Interviewer: The target is a TOBE domain-containing protein from Hydrogenimonas sp., with this sequence: MNRIPATLTRIETFEGVSQLFFDADGTSLTMVGLELPKGAKVGATVTLGIKATHIIPARDIPEEMAISNALPVHIETIEKGHILSVVILRFDEIPLEAIVPADIFESLGLQENEKGYALFQASELSILEILP

The starting antibody Fv, numbered sequentially along each chain, is: VH: EVQLQESGPSLVKPSQTLSLTCSVTGDAVDFHDWSWIRKFPGNKLEYMGYIKLNGRTYYHPSLKSRISITRDTSKNQYYLQLNSVTTEDTATYYCARNKKGYWGQGTSVTVSS VL: DIVLTQSPATLSVTPGDSVSLSCRASQSIQVALHWYQQKSHESPRLLIKYASKSMSGIPSRFSGSGSGTDFTLSINSVETEDFGMYFCQQLFSSPYTFGGGTKLEIK

Predicted structure:
Amino acid sequence: MNRIPATLTRIETFEGVSQLFFDADGTSLTMVGLELPKGAKVGATVTLGIKATHIIPARDIPEEMAISNALPVHIETIEKGHILSVVILRFDEIPLEAIVPADIFESLGLQENEKGYALFQASELSILEILP
Amino acid sequence: EVQLQESGPSLVKPSQTLSLTCSVTGDAVDFHDWSWIRKFPGNKLEYMGYIKLNGRTYYHPSLKSRISITRDTSKNQYYLQLNSVTTEDTATYYCARNKKGYWGQGTSVTVSS
Amino acid sequence: DIVLTQSPATLSVTPGDSVSLSCRASQSIQVALHWYQQKSHESPRLLIKYASKSMSGIPSRFSGSGSGTDFTLSINSVETEDFGMYFCQQLFSSPYTFGGGTKLEIK
């Protein structure tokens, strides 16, 4: 589980669906869910979670795709396995792990130290911790 | 570590196009949202617009007909183009990383005949 | 557009005084308000993000509070280096408008 510190900056709720907005060191992120997490209050400092298998590494941000979240990253290490690759990405000073099919990741042509993006949906982002 | 530097003309004639460049170091111009802000004589600040990391732009409605914000990732720069300027466009222009508080030093632009 | 009204327009104080600067929004912006300081011939400096979160390196005498429509920047024991302009900015919806500013000046 990847962990991203952030500030909860905005909450919108309509008919049992909530959308939460966050600032992670100047990058905006959003989360959607059916219920507002307990203790979620605008201004709260939180730890966000995203599973390594839910991160889509990309060279560019697609123009015609409904992608909720994009983190600018550098490729730090690529650990190629037989079926899966474990890719360590760096968002600012925060390491992120992505687990992807090895052949698909290789087809991107991304090398260590190159720029890229960690893409994921608002529904795959969660609050792991709300700090006092 | 992030530094922004505005450059461009200090004097522009009315009806011409104002073109400014923001050079970014310590960060990538396609990694964040980048804005243009201007300060008029008398200390009024105006948020002109921004370009998102995915390349989409958002402009102040009063400027939408004559403003353009673009970027060049190979030079790590982004640009302001303001068409059909008048003396009321005289201001100090700042580039800034949106929502983060990193601003350039500003460049003074006078629109005069 | 969301209008931010800052008051007072000018605040004259002696170093050592404690002061409060007001920013009022025309509609709720939750906590999406930043406070900036701008001294003569300098770029604006971000002091407080999201109403109450102090930026790294900002002296502890600066603090922010509020949510919704009413926001306050407090300066506890003003120092001579604090004189200048203070602006609030809303980041709730584009365009991300600024207040008209409060000038903090020596009495």

Designer: Every structure and binding outcome here is a computer prediction, not a measurement.

Interviewer: What does heavy-chain F31Y/L53R do to predicted affinity for the target?

Designer: Reduces it sharply. In the starting design, our template, Phe31 in CDR-H1 rests against the target's Pro72, Val73, His74, Lys115 and Tyr117, while Leu53 in CDR-H2 lies against Ile61 and Tyr117. The variant has no reliable pose. An added hydroxyl and a long, charged side chain may suit this largely nonpolar patch poorly, but I can't separate their effects.

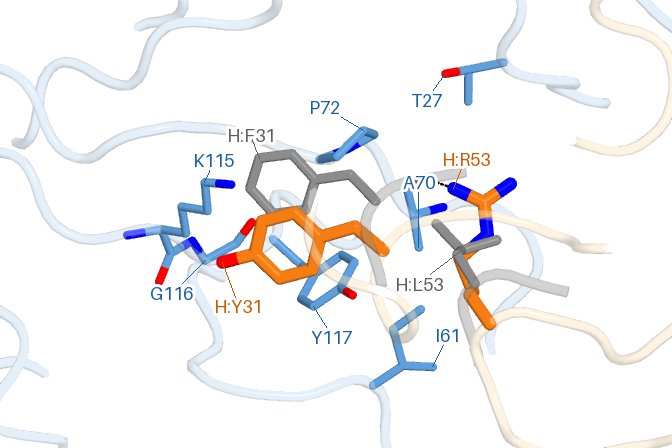
Heavy-chain F31Y/L53R near the target's Ile61, Pro72, Lys115 and Tyr117, with old side chains gray, new ones orange and target residues blue. Each close-up shows one of several predicted models, with close polar atoms joined by dashes; the discussion ignores those that don't recur across predictions.

Interviewer: Does light-chain Y50E strengthen or weaken the modelled complex?

Designer: Weakens it greatly. Tyr50 in CDR-L2 lies against the target's Thr9 and Asp23, and with glutamate there the binder finds no dependable placement. Losing the ring and bringing a negative charge near Asp23 could both contribute.

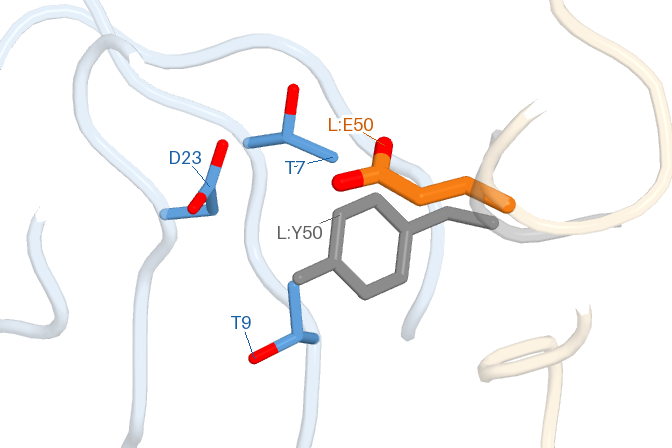
Light-chain Y50E with the target's Thr7, Thr9 and Asp23.

Interviewer: Your verdict on heavy-chain D30N: a help, a hindrance, or neither?

Designer: Neither, really, in the prediction. Asp30 in CDR-H1 forms a salt bridge with the target's Lys115 and hydrogen-bonds to Tyr117, through its backbone as well as its side chain. Asparagine, similar in shape but neutral, gives up the salt bridge and keeps the hydrogen bonds, so the charge seems dispensable. The template stays.

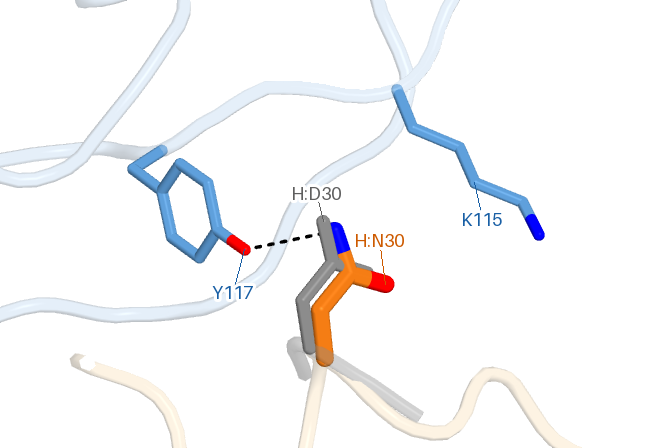
Heavy-chain D30N with the target's Lys115 and Tyr117.

Interviewer: Does light-chain P95S reduce the binder's predicted affinity?

Designer: No, it raises it substantially, and this variant becomes the template. Position 95 in CDR-L3 makes no lasting contact with the target as either proline or serine, so direct contacts don't explain the gain. Removing proline's backbone constraint might let the loop settle differently.

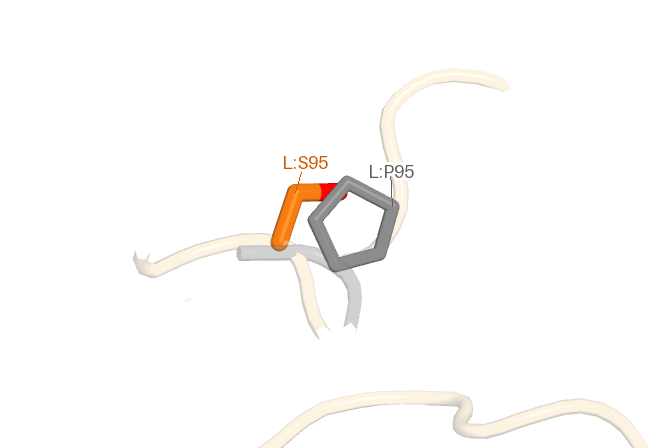
Light-chain P95S, with no target residue close enough to draw.

Interviewer: What does heavy-chain L53G do to computed affinity?

Designer: Lowers it a great deal. Leu53 covers the target's Ile61 in this template, whereas glycine only grazes Tyr117. Heavy-chain Asp30 also loses a hydrogen bond to Tyr117. New contacts, heavy-chain His32 on the target's Pro72 and light-chain Lys53 on its Thr7, don't compensate. I infer that the loop carrying Ile61 needs a nonpolar side chain against it.

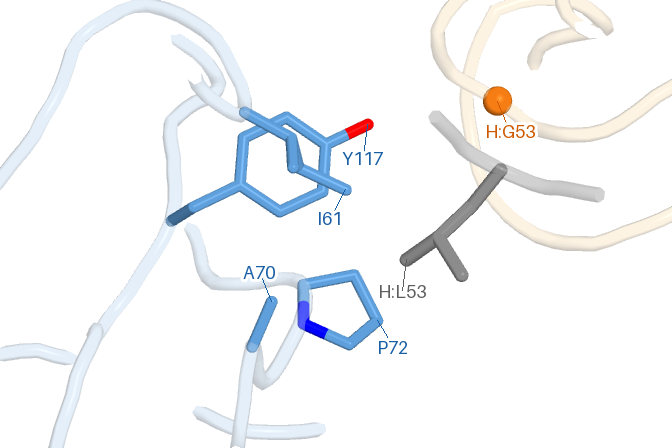
Heavy-chain L53G with the target's Ile61, Ala70, Pro72 and Tyr117.

Interviewer: Does light-chain Q30R/F92L strengthen the complex or weaken it?

Designer: It's predicted to weaken it severely. Gln30 in CDR-L1 sits against the target's Arg10 and Val42 and hydrogen-bonds to the backbone of Ile11. Phe92 in CDR-L3 lies against Arg10 and hydrogen-bonds to it through its own backbone. The variant yields no trustworthy pose. Arginine might repel Arg10, and leucine offers it no flat ring, but either substitution could be responsible.

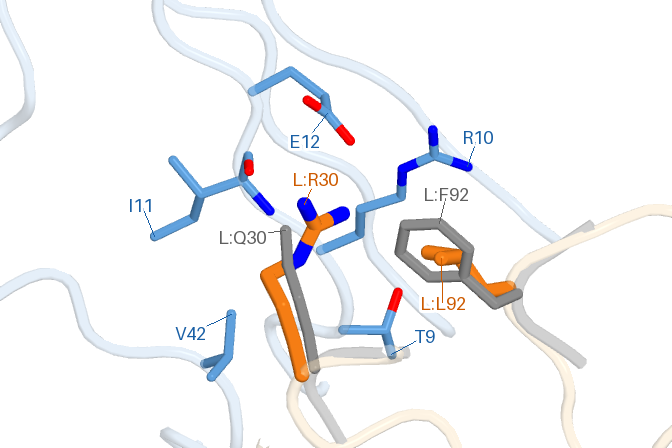
Light-chain Q30R/F92L laid onto the earlier design's pose, with the target's Arg10, Ile11 and Val42.

Interviewer: Is heavy-chain D30S/K100D a help, a hindrance, or neither for binding?

Designer: A hindrance, by the prediction. Ser30 keeps only the backbone hydrogen bond to the target's Tyr117, losing the side-chain bond and the salt bridge to Lys115. In CDR-H3, Lys100 lies along the target's Asp25 and Gly26 and pairs with Asp25's charge, while aspartate makes no stable contact. Putting an acid opposite an acid is a plausible cost, though the losses at position 30 may matter too.

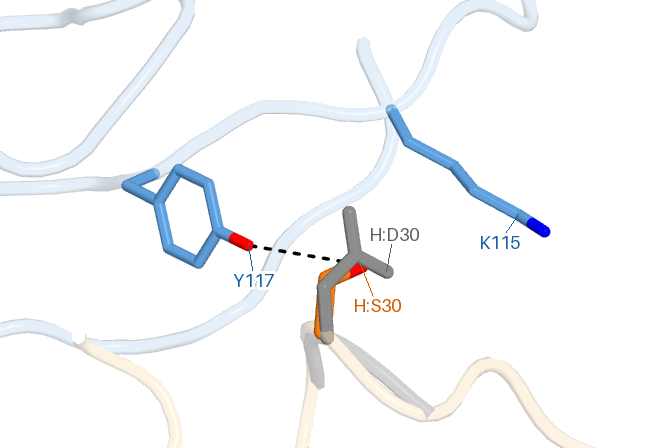
Heavy-chain D30S with the target's Lys115 and Tyr117.

Interviewer: Does heavy-chain D30P/L53Y lower affinity for the target?

Designer: Yes, the predicted drop is large. Pro30 retains just the backbone hydrogen bond to the target's Tyr117 and has no charge for Lys115. Tyr53 still meets Ile61, but heavy-chain Asn54 comes away from that residue, and heavy-chain Phe31 leaves the target's Val73 and His74. A rigid proline or a bulkier ring may displace its neighbours; this variant can't tell us which.

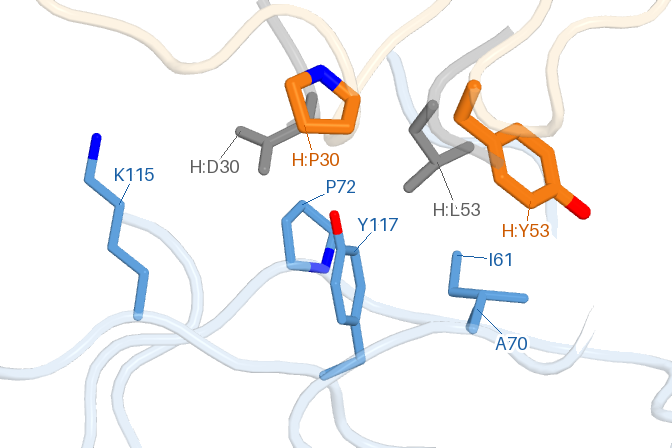
Heavy-chain D30P/L53Y with the target's Ile61, Pro72, Lys115 and Tyr117.

Interviewer: What does heavy-chain D30N/W34Y do to modelled affinity?

Designer: Raises it, and both substitutions join the template. Asn30 again keeps the hydrogen bonds to the target's Tyr117 without the Lys115 salt bridge. Position 34, also in CDR-H1, has no sustained target contact before or after, and heavy-chain Phe31 loses touch with the target's His74, so the contacts don't account for the gain. D30N alone changed little on an earlier template, which hints that the smaller ring at 34 helps indirectly, but W34Y hasn't been tried alone.

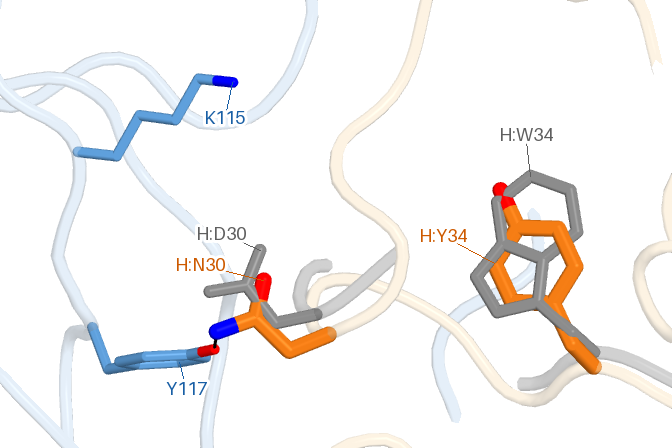
Heavy-chain D30N/W34Y with the target's Lys115 and Tyr117.

Interviewer: Does heavy-chain A28S strengthen or weaken the predicted complex?

Designer: It does neither. Ala28 in CDR-H1 touches the target's Lys115, and serine keeps that contact and adds a hydrogen bond. Such a bond may only replace one that lysine would otherwise make with water. The template keeps alanine.

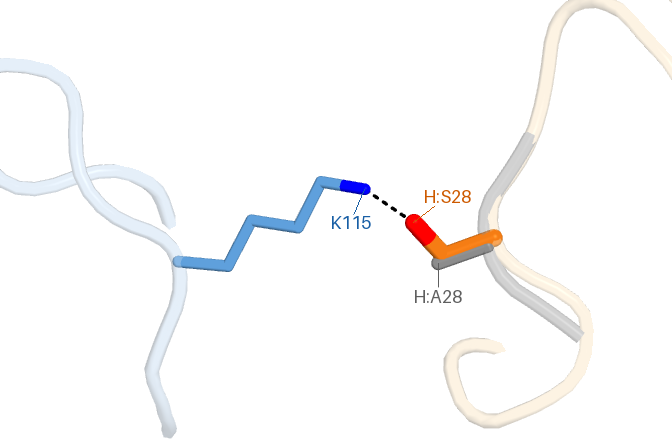
Heavy-chain A28S with the target's Lys115.

Interviewer: And your verdict on light-chain Y50V: help, hindrance, or neither?

Designer: A major hindrance to predicted binding. In this template Tyr50 lies against the target's Thr9 and Asp23 and also hydrogen-bonds to Asp23. Valine reaches only Thr9. Taken with the glutamate result, that suggests the site needs both the ring's reach and a partner compatible with Asp23's charge.

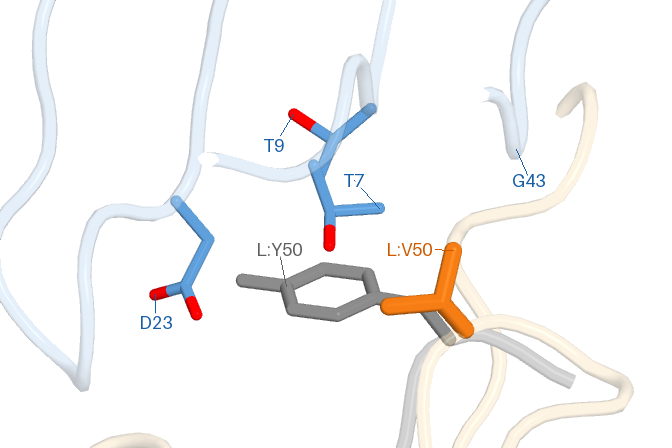
Light-chain Y50V with the target's Thr7, Thr9, Asp23 and Gly43.

Interviewer: Does light-chain L91D reduce computed affinity?

Designer: No, it raises it, and Asp91 is carried forward. Neither leucine nor aspartate at this CDR-L3 position holds a contact with the target. However, light-chain Lys49, in the framework, gains a salt bridge with the target's Asp23. Aspartate may reposition nearby side chains and so help indirectly.

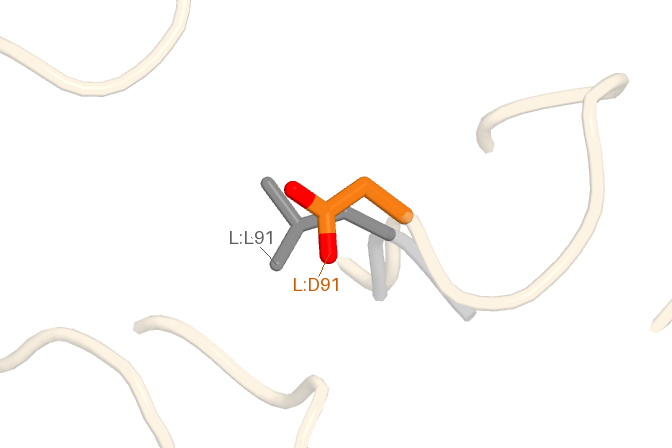
Light-chain L91D, with no target residue near enough to show.

Interviewer: What does light-chain Y50V/F92M do to affinity?

Designer: It's predicted to reduce it. Val50 again keeps the target's Thr9 and loses Asp23. Met92 preserves phenylalanine's contact with the target's Arg10 and the backbone hydrogen bond, so position 50 is the likelier cause. The drop is milder than for Y50V alone, but the template has changed too, so I can't credit methionine.

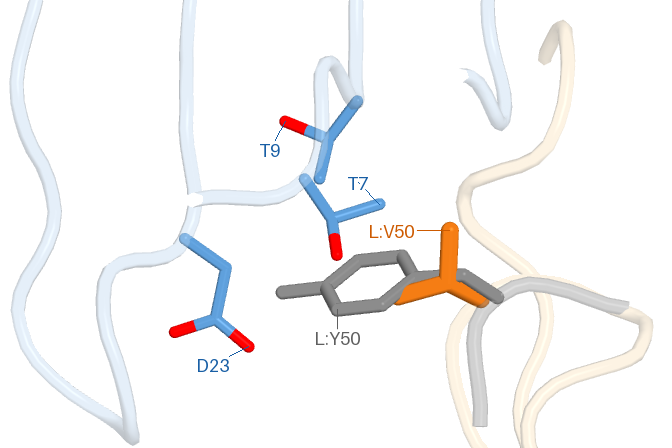
Light-chain Y50V with the target's Thr7, Thr9 and Asp23.

Interviewer: Does light-chain K53R strengthen or weaken the modelled complex?

Designer: Neither, so lysine stays. Both residues at this CDR-L2 position hydrogen-bond to the target's Thr45 and the backbone of Gly43. Arginine adds contact with the target's Thr7, while light-chain Lys49 loses its salt bridge to Asp23. Those changes may cancel, or the bridge may be only a small part of what L91D provides.

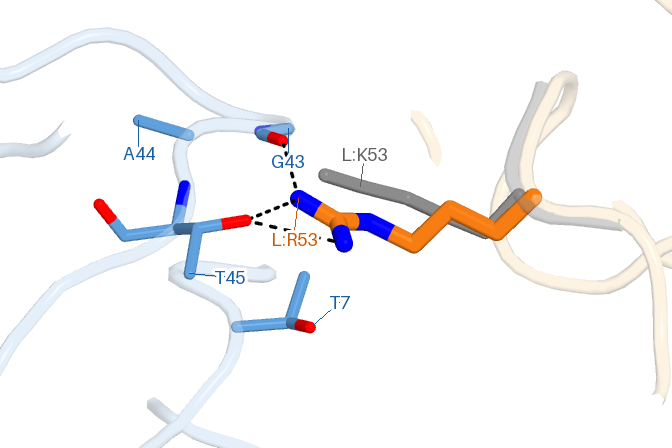
Light-chain K53R with the target's Thr7, Gly43, Ala44 and Thr45.

Interviewer: Which design comes out best overall?

Designer: The one with heavy-chain D30N/W34Y and light-chain L91D/P95S. It has a confidently modelled interface and is predicted to bind far better than the start. Its sequence is: VH: EVQLQESGPSLVKPSQTLSLTCSVTGDAVNFHDYSWIRKFPGNKLEYMGYIKLNGRTYYHPSLKSRISITRDTSKNQYYLQLNSVTTEDTATYYCARNKKGYWGQGTSVTVSS VL: DIVLTQSPATLSVTPGDSVSLSCRASQSIQVALHWYQQKSHESPRLLIKYASKSMSGIPSRFSGSGSGTDFTLSINSVETEDFGMYFCQQDFSSSYTFGGGTKLEIK

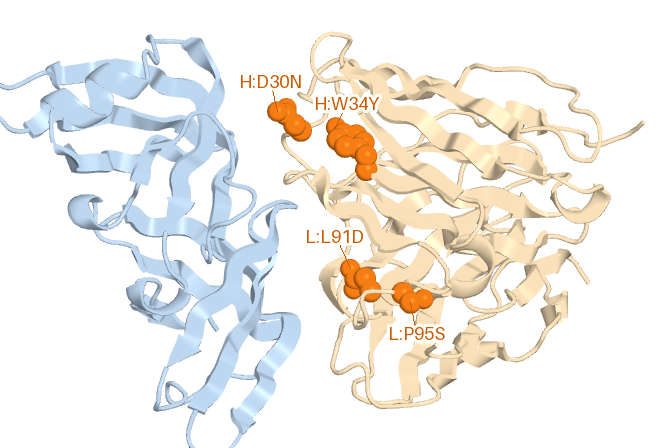
The final complex, with the target pale blue, the binder pale orange and side chains that differ from the start as orange spheres.

Interviewer: So what does this target want from a binder?

Designer: On the heavy chain, the predictions favor nonpolar cover: Phe31 over the target's Pro72, Val73 and Tyr117, and Leu53 on its Ile61. Position 30 suits asparagine or aspartate, which hydrogen-bond to Tyr117, and needs no charge. The favored design also keeps heavy-chain Lys99 bonded to the target's Ser28 and Lys100 paired with its Asp25.

On the light chain, they favor Tyr50 across the target's Thr9 and Asp23, lysine or arginine at 53 for its Gly43 and Thr45, and keeping Gln30 and Phe92 around its Arg10. The predicted gains come with changes away from direct contact: light-chain Ser95 and Asp91, and heavy-chain Tyr34 together with Asn30.

They argue against shrinking light-chain Tyr50 or heavy-chain Leu53, and against acids facing the target's Asp23 or, less certainly, Asp25. Paired substitutions also advise caution with arginine near its Arg10, and with bulky or charged residues at its Ile61.